# Editing a nanobody against a cysteine methyltransferase

The target was a cysteine methyltransferase from an Acidobacteriota bacterium.

Target sequence: MDSAIIRNEIYRIVRKIPRGSVLSYGDIGRIVGTGPRQVAAAMRACPAGLPWHRVVGAGGTIRTPGEYAWIQRERLIAEGIRFRGRGFSYDLYRWKTGKYPH

Starting nanobody, numbered sequentially along the chain: QVQLVESGGGLVQAGGSLRLSCVVSGSDFSSNAFGWYRQAPGKQRELVAAITVEGATKYVDSVKGRFTISKDNAKKTVYLQMNSLKPEDTADYFCNLLDPGRGGHKVWGQGTQVTVSS

In silico complex, binder last:
Amino acid sequence: MDSAIIRNEIYRIVRKIPRGSVLSYGDIGRIVGTGPRQVAAAMRACPAGLPWHRVVGAGGTIRTPGEYAWIQRERLIAEGIRFRGRGFSYDLYRWKTGKYPH
Amino acid sequence: QVQLVESGGGLVQAGGSLRLSCVVSGSDFSSNAFGWYRQAPGKQRELVAAITVEGATKYVDSVKGRFTISKDNAKKTVYLQMNSLKPEDTADYFCNLLDPGRGGHKVWGQGTQVTVSS
């Protein structure tokens, strides 16, 4: 699959993540048929306005760099995600995409 | 196209105050986090204050307690109230969106110069 096609599929899925829900880089990769590093690369190039803050590291961790890490945490808190230390329970807030529409 | 117009800078004595303004157009203002950056001669541009969509704020240690970031969604304006100014606050000041999209690519305004004399 062309890398541009995979990238657009990643953005399509991320755009659909509901407020208060998250997906990990790994879970997005499994949905689109790529690895978490390719998902991370796509997120670094994502279009403006994408809900990037809803994409998180394995187990409910914040992986975005620098100044954006604090923003991501605050936006997730505002959406109802309860942090315990530097992370949160991924399984509790994971978007249940088994019912994912096509 | 995002446009950012900073104003309110000037020459001020140490201990003085200034209020910077940043008028933002070409984006959905209410959906973005914003930051104030500064760049002193020979240094890299650094984030000094940030505000989220919901109004949570963050500051670097060197300005904490002296600087206050705020915003007005109706006027599409971000503010930086600077009190107890020090000569080391001398810099060009810039605002921008805090959005990592497009590789963190930013379009900058002209900035506004703050000069703090001793």
């Amino acid at each position: 699959m062309d890398s541009a096609i995979i990238r657009n599929e990643i953005y399509r899925i991320v755009r659909k993540i509901p407020r208060g829900s998250v997906l990990s880089y790994g879970d997005i990769g499994r949905i689109v048929g790529t690895g978490p590093r390719q998902v991370a690369a796509a997120m670094r190039a994502c279009p403006a306005g994408l809900p990037w803050h809803r994409v998180v590291g394995a187990g409910g961790t914040i992986r975005t760099p620098g100044e954006y890490a604090w923003i991501q945490r605050e936006r997730l808190i505002a959406e109802g995600i309860r942090f315990r230390g530097r992370g949160f329970s991924y399984d509790l807030y994971r978007w249940k995409t088994g019912k994912y529409p096509h | 196209q995002v446009q950012l117009v900073e104003s309110g800078g000037g020459l001020v004595q140490a201990g003085g105050s200034l209020r910077l303004s940043c008028v933002v157009s070409g984006s959905d203002f209410s959906s973005n986090a914003f930051g104030w950056y500064r760049q002193a001669p020979g240094k890299q541009r650094e984030l000094v204050a940030a505000i989220t969509v919901e109004g949570a704020t963050k500051y670097v240690d060197s300005v904490k307690g002296r600087f206050t970031i705020s915003k007005d969604n109706a006027k599409k304006t971000v503010y930086l109230q600077m009190n107890s100014l020090k000569p080391e606050d001398t810099a060009d000041y810039f605002c921008n969106l805090l959005d990592p999209g497009r590789g963190g690519h930013k379009v900058w305004g002209q900035g506004t110069q703050v000069t703090v004399s001793s």

Every structure and every effect on binding described here was a computational prediction, not a measurement.

## Step 1: T to N at 52, L to I at 98, G to M at 101

The mutant with T to N at position 52, L to I at position 98 and G to M at position 101 was predicted to bind far more weakly. The binder's T52, in CDR2, had rested on target W70. In CDR3, L98 had lain against target E67 and I71, while G101 grazed target C46. The mutant had no reliable pose, so no single edit could be blamed, and the starting design remained the running best.

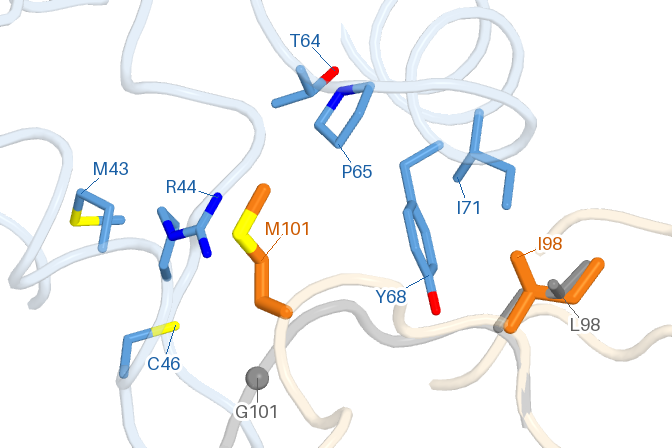
Positions 98 and 101 (L to I, G to M) near target C46, Y68 and I71, with the variant laid onto the earlier pose, old side chains gray, new ones orange and target residues blue. Dashes in these pictures mark polar contacts in a single prediction; the description keeps to bonds found in a majority of the models.

## Step 2: S to A at 31, P to N at 100

Once S to A at position 31 and P to N at position 100 were introduced, predicted binding fell sharply, and both were dropped. The binder's S31, in CDR1, had only skimmed target R75, but P100 had sat against target W52 and Y68. Polar asparagine may have suited those aromatic rings poorly, though there was no trustworthy pose to check.

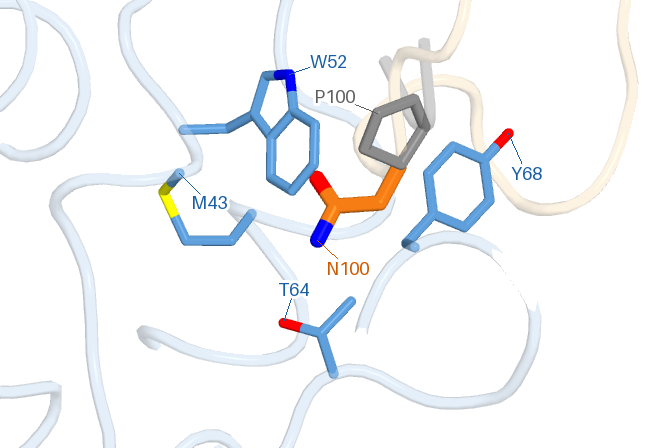
P to N at position 100, with target M43, W52, T64 and Y68.

## Step 3: A to P at 33, E to Y at 54, R to F at 102

With A to P at position 33, E to Y at position 54 and R to F at position 102, modelled binding was greatly diminished. The original residues had met target I71, A78 and C46 respectively, the last through a hydrogen bond between backbones. The variant could not be placed with confidence, leaving the cause open, and it was discarded.

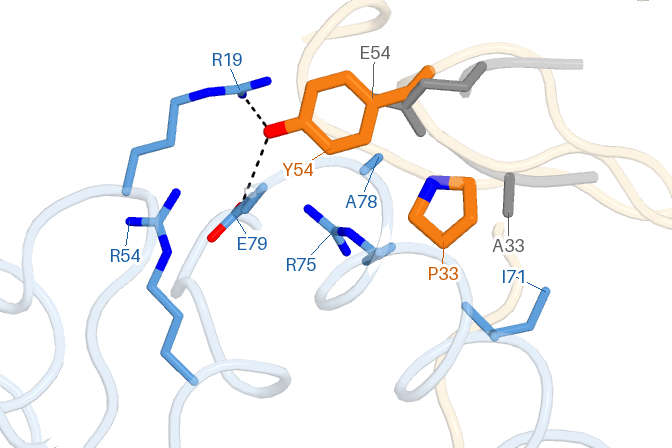
E to Y at position 54 and A to P at position 33, with target I71, R75, A78 and E79.

## Step 4: P to L at 100

For P to L at position 100, the computed verdict was essentially no change. Leucine leaned on target W52 and Y68 just as proline had, which suggested that the proline ring was not essential. The running best kept P100.

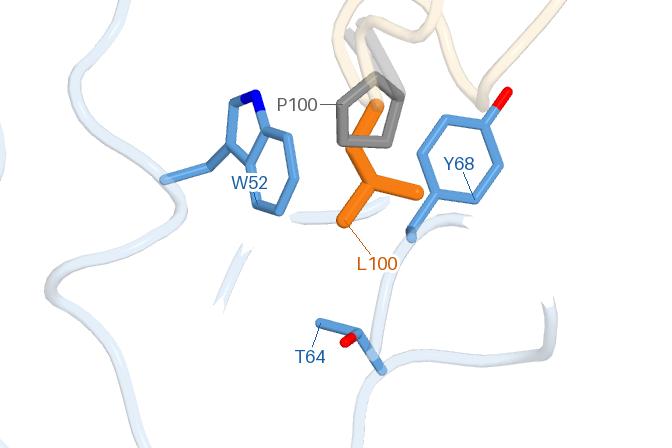
P to L at position 100, with target W52, T64 and Y68.

## Step 5: P to W at 100

Swapping in P to W at position 100 gave a stronger predicted binder and a new running best. Tryptophan kept the contacts with target W52 and Y68 and also reached R44, T64 and P65. The binder's R102 gained a backbone hydrogen bond to target R44 as well. The broad indole ring probably covered a surface that proline and leucine had only partly filled.

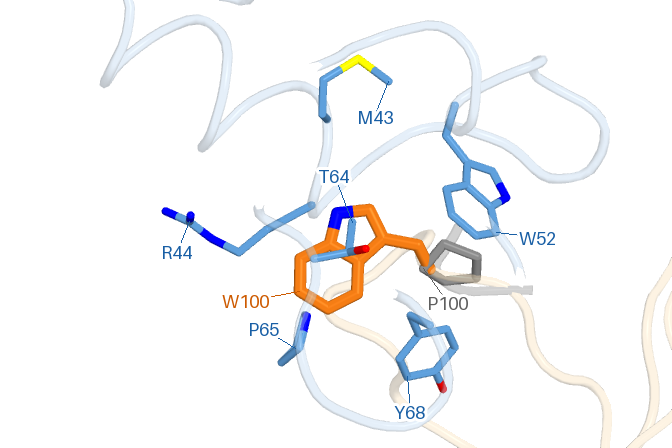
P to W at position 100, among target R44, W52, T64, P65 and Y68.

## Step 6: L to M at 98, G to I at 101

The pairing of L to M at position 98 and G to I at position 101 was classed as reducing predicted affinity, and was set aside. Methionine kept target E67 and I71 but lost Y68, which leucine touched in the running best. Isoleucine merely brushed target M43 and R44, and the binder's D99 lost its hydrogen bond to target W52. Either edit could have unsettled CDR3.

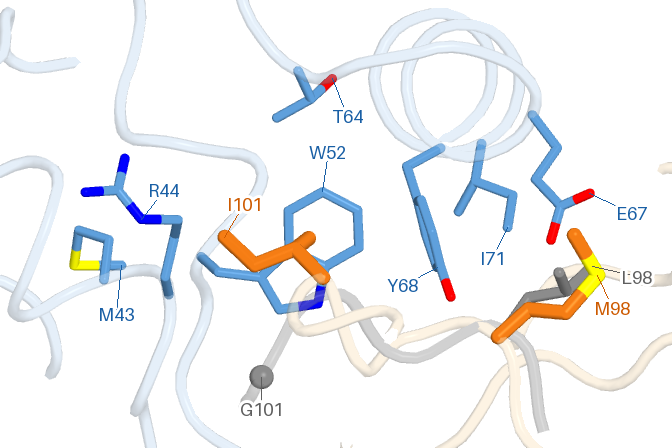
L to M at position 98 and G to I at position 101, with target M43, R44, W52, E67, Y68 and I71.

## Step 7: A to S at 33, T to M at 57

Once A to S at position 33 and T to M at position 57 were in place, the nanobody became a tighter predicted binder, and both were carried forward. Serine sat against target I71 as alanine had, and methionine, in CDR2, stayed at the fringe of target W70 like threonine. The contacts did not explain the gain.

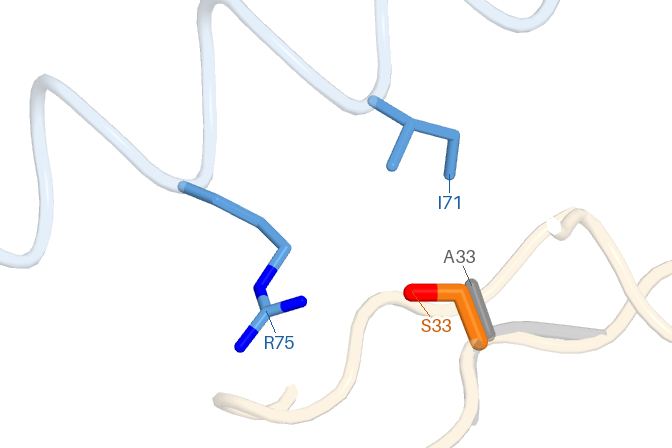
A to S at position 33, with target I71 and R75.

## Step 8: A to P at 50, L to Y at 98, G to S at 103

The mutant carrying A to P at position 50, L to Y at position 98 and G to S at position 103 had much poorer predicted binding and was not kept. The binder's A50 had touched target W70, L98 had met target E67 and I71, and G103 had shared a backbone hydrogen bond with target R44. No dependable pose emerged. Proline might have distorted the strand at 50, or tyrosine crowded the target helix.

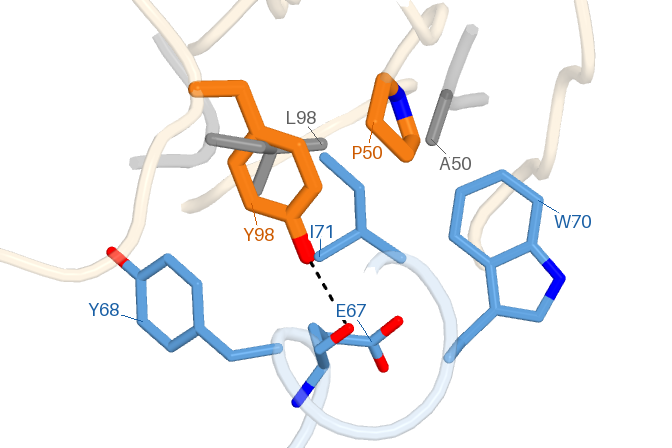
L to Y at position 98 and A to P at position 50, with target E67, Y68, W70 and I71.

## Step 9: W to L at 100

For W to L at position 100, the modelled verdict was impairment, so tryptophan stayed. Leucine held on to target W52, T64 and Y68 but gave up R44 and P65. This supported the inference that a greasy side chain here also needed reach.

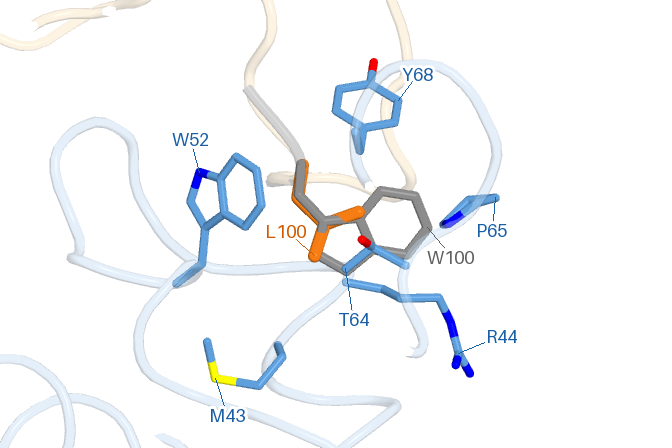
W to L at position 100, with target R44, W52, T64, P65 and Y68.

## Step 10: S to D at 33, W to P at 100, G to L at 101

Swapping in S to D at position 33, W to P at position 100 and G to L at position 101 left a far weaker predicted binder, which was rejected. The edits put a charge where serine had met hydrophobic target I71, removed the tryptophan, and added bulk where glycine had skirted target R44 and C46. Without a credible pose, their effects could not be separated.

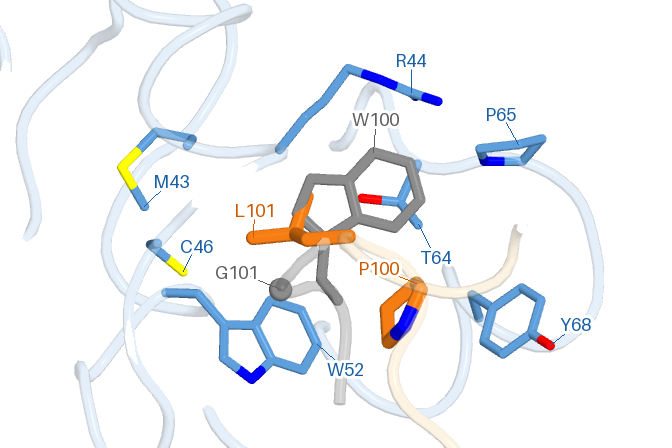
W to P at position 100 and G to L at position 101, with target R44, C46, W52 and Y68.

## Step 11: W to P at 100

On its own, W to P at position 100 was predicted to reduce affinity, and the running best stood. Proline reached only target W52 and Y68, and the binder's G104 lost a backbone hydrogen bond to that tyrosine. The decline was milder than in step 10, implying that the edits at 33 or 101 had added to the damage there.

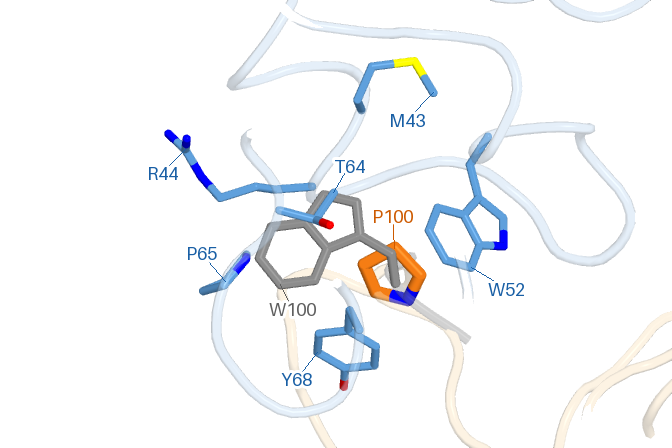
W to P at position 100, with target R44, W52, T64, P65 and Y68.

## Step 12: L to I at 98, D to R at 99, G to D at 103

Once L to I at position 98, D to R at position 99 and G to D at position 103 were introduced, predicted binding tightened, giving a new running best. Isoleucine lay against target E67, Y68 and I71. R99 and D103 made only glancing contact, with target Y68 and A48 respectively, and their predecessors' hydrogen bonds to target W52 and R44 disappeared.

Elsewhere, the binder's W100 gained a hydrogen bond to the backbone of target M43, and R102 settled against target P47. The binder also gave up S33's contact with target I71 and the backbone bonds from R102 to target R44 and G104 to target Y68. CDR3 seemed to have found a better seat overall, though no one edit could claim the credit.

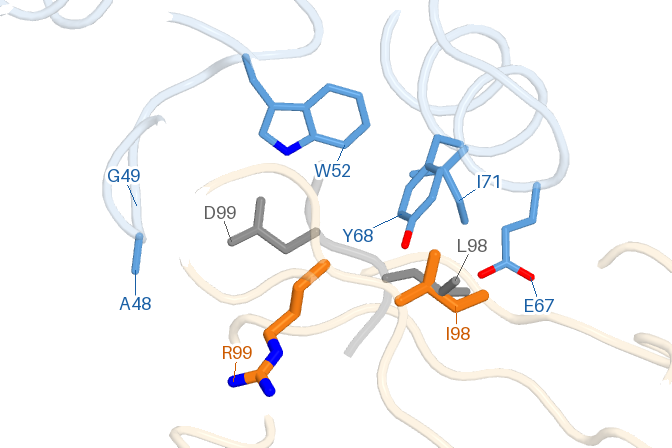
L to I at position 98 and D to R at position 99, with target A48, W52, E67, Y68 and I71.

## Step 13: E to D at 54, I to L at 98, R to D at 99

With E to D at position 54, I to L at position 98 and R to D at position 99, computed binding was severely diminished, and none was adopted. The shorter acid at 54 kept target A78 but lost glutamate's salt bridge to target R75. Leucine let go of target Y68, the binder's R102 left target P47, and its K106 lost a salt bridge to target E67. D99 regained the hydrogen bond to target W52, which apparently could not compensate.

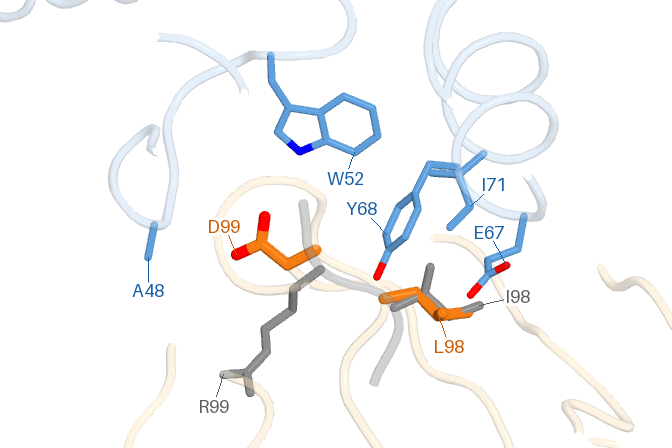
I to L at position 98 and R to D at position 99, with target W52, E67, Y68 and I71.

## Step 14: G to R at 101, G to Q at 104, K to R at 106

For G to R at position 101, G to Q at position 104 and K to R at position 106, the predicted verdict was a large impairment, so the running best was unchanged. R106 preserved the salt bridge to target E67, but R101 only grazed target R44 to C46, and Q104 lost glycine's light touch on target Y68.

The binder's W100 and R102 lost their hydrogen bonds to the backbone of target M43 and C46, and A56 came off target E74. R102 now pressed against target R44, bringing positive charges together. Losing two flexible glycines may have forced the loop out of position.

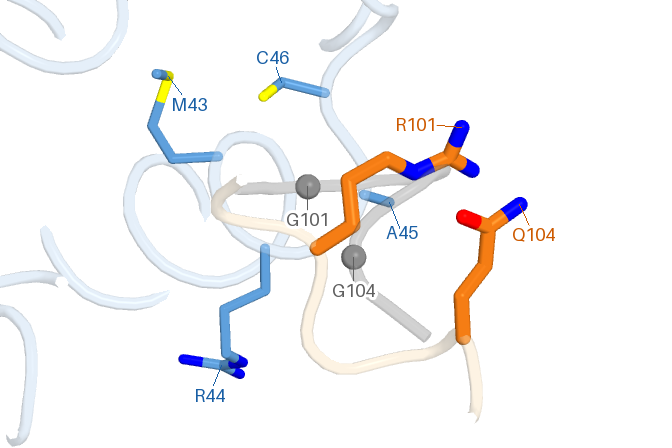
G to R at position 101 and G to Q at position 104, with target M43, R44, A45 and C46.

## Step 15: A to F at 56, R to L at 99

Swapping in A to F at position 56 and R to L at position 99 made a much weaker predicted binder, and neither was retained. Phenylalanine, in CDR2, met target A78 instead of E74. L99 formed a backbone hydrogen bond to target Y68 and the binder's R102 reached target A45, but its K106 lost the salt bridge to target E67. That loss may have outweighed the new contacts.

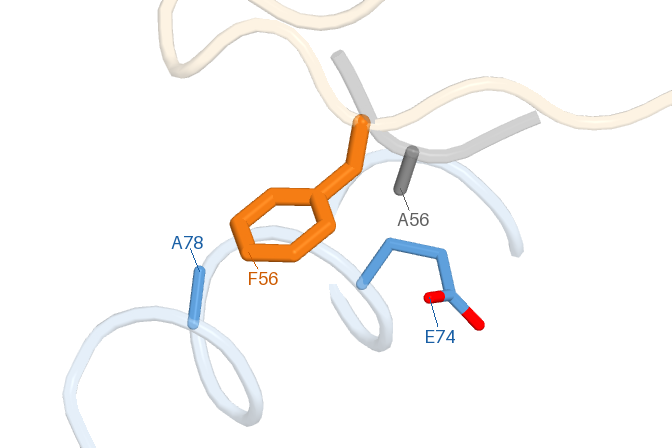
A to F at position 56, with target E74 and A78.

## Step 16: A to P at 50, G to P at 101, K to W at 106

The combination of A to P at position 50, G to P at position 101 and K to W at position 106 was predicted to cut affinity steeply and was dropped. P50 still touched target W70, P101 nestled against target R44 and C46, and the binder's S33 and L47 picked up target I71 and E67.

However, W106 could not replace lysine's salt bridge to target E67 and only brushed target Y68. The binder's I98 also left target E67, while W100 lost target R44 and its bond to target M43. The added contacts seemed a poor trade for these.

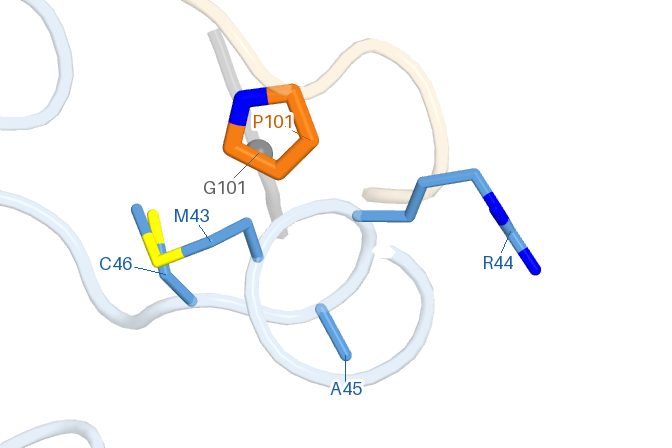
G to P at position 101, with target M43, R44, A45 and C46.

## The final design

The overall best came from step 12, with a confidently modelled interface and far better predicted binding than the start. It carried A to S at position 33, T to M at 57, L to I at 98, D to R at 99, P to W at 100 and G to D at 103.

Final sequence: QVQLVESGGGLVQAGGSLRLSCVVSGSDFSSNSFGWYRQAPGKQRELVAAITVEGAMKYVDSVKGRFTISKDNAKKTVYLQMNSLKPEDTADYFCNLIRWGRDGHKVWGQGTQVTVSS

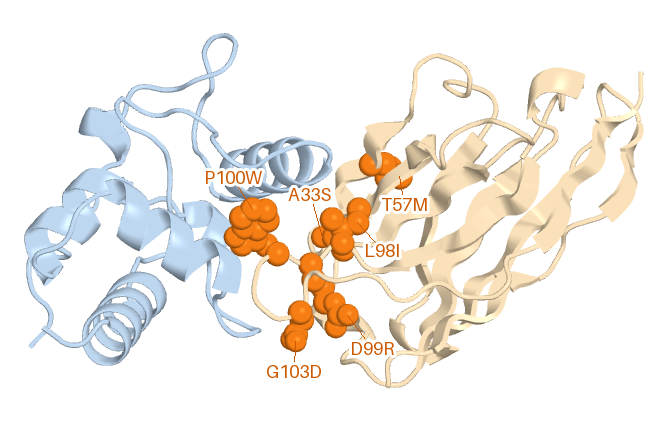
The whole final complex, with the target pale blue, the binder pale orange and side chains that differ from the start as orange spheres.

## What this target wants from a binder

The predictions most clearly favored a large aromatic side chain at binder position 100. Tryptophan spanned target R44, W52, T64, P65 and Y68, and beat both leucine and proline in single edits. Nearby, they favored isoleucine at 98 against target E67, Y68 and I71, as a set with R99 and D103. The binder's R102 held the backbone of target A45 and C46.

Along the target helix, the favored design met E67 with a hydrogen bond from framework Y37 and a positive charge at 106. The binder's A50, T52 and K58 gathered on target W70, its small A56 sat on target E74, and its E54 was long enough to pair with target R75.

The predictions leaned against shrinking position 100, shortening the acid at 54, adding bulk at 56, putting proline at 50, losing the charge at 106 or replacing glycine at 101. Only the first was tested in isolation, so the others remained cautions drawn from combined edits.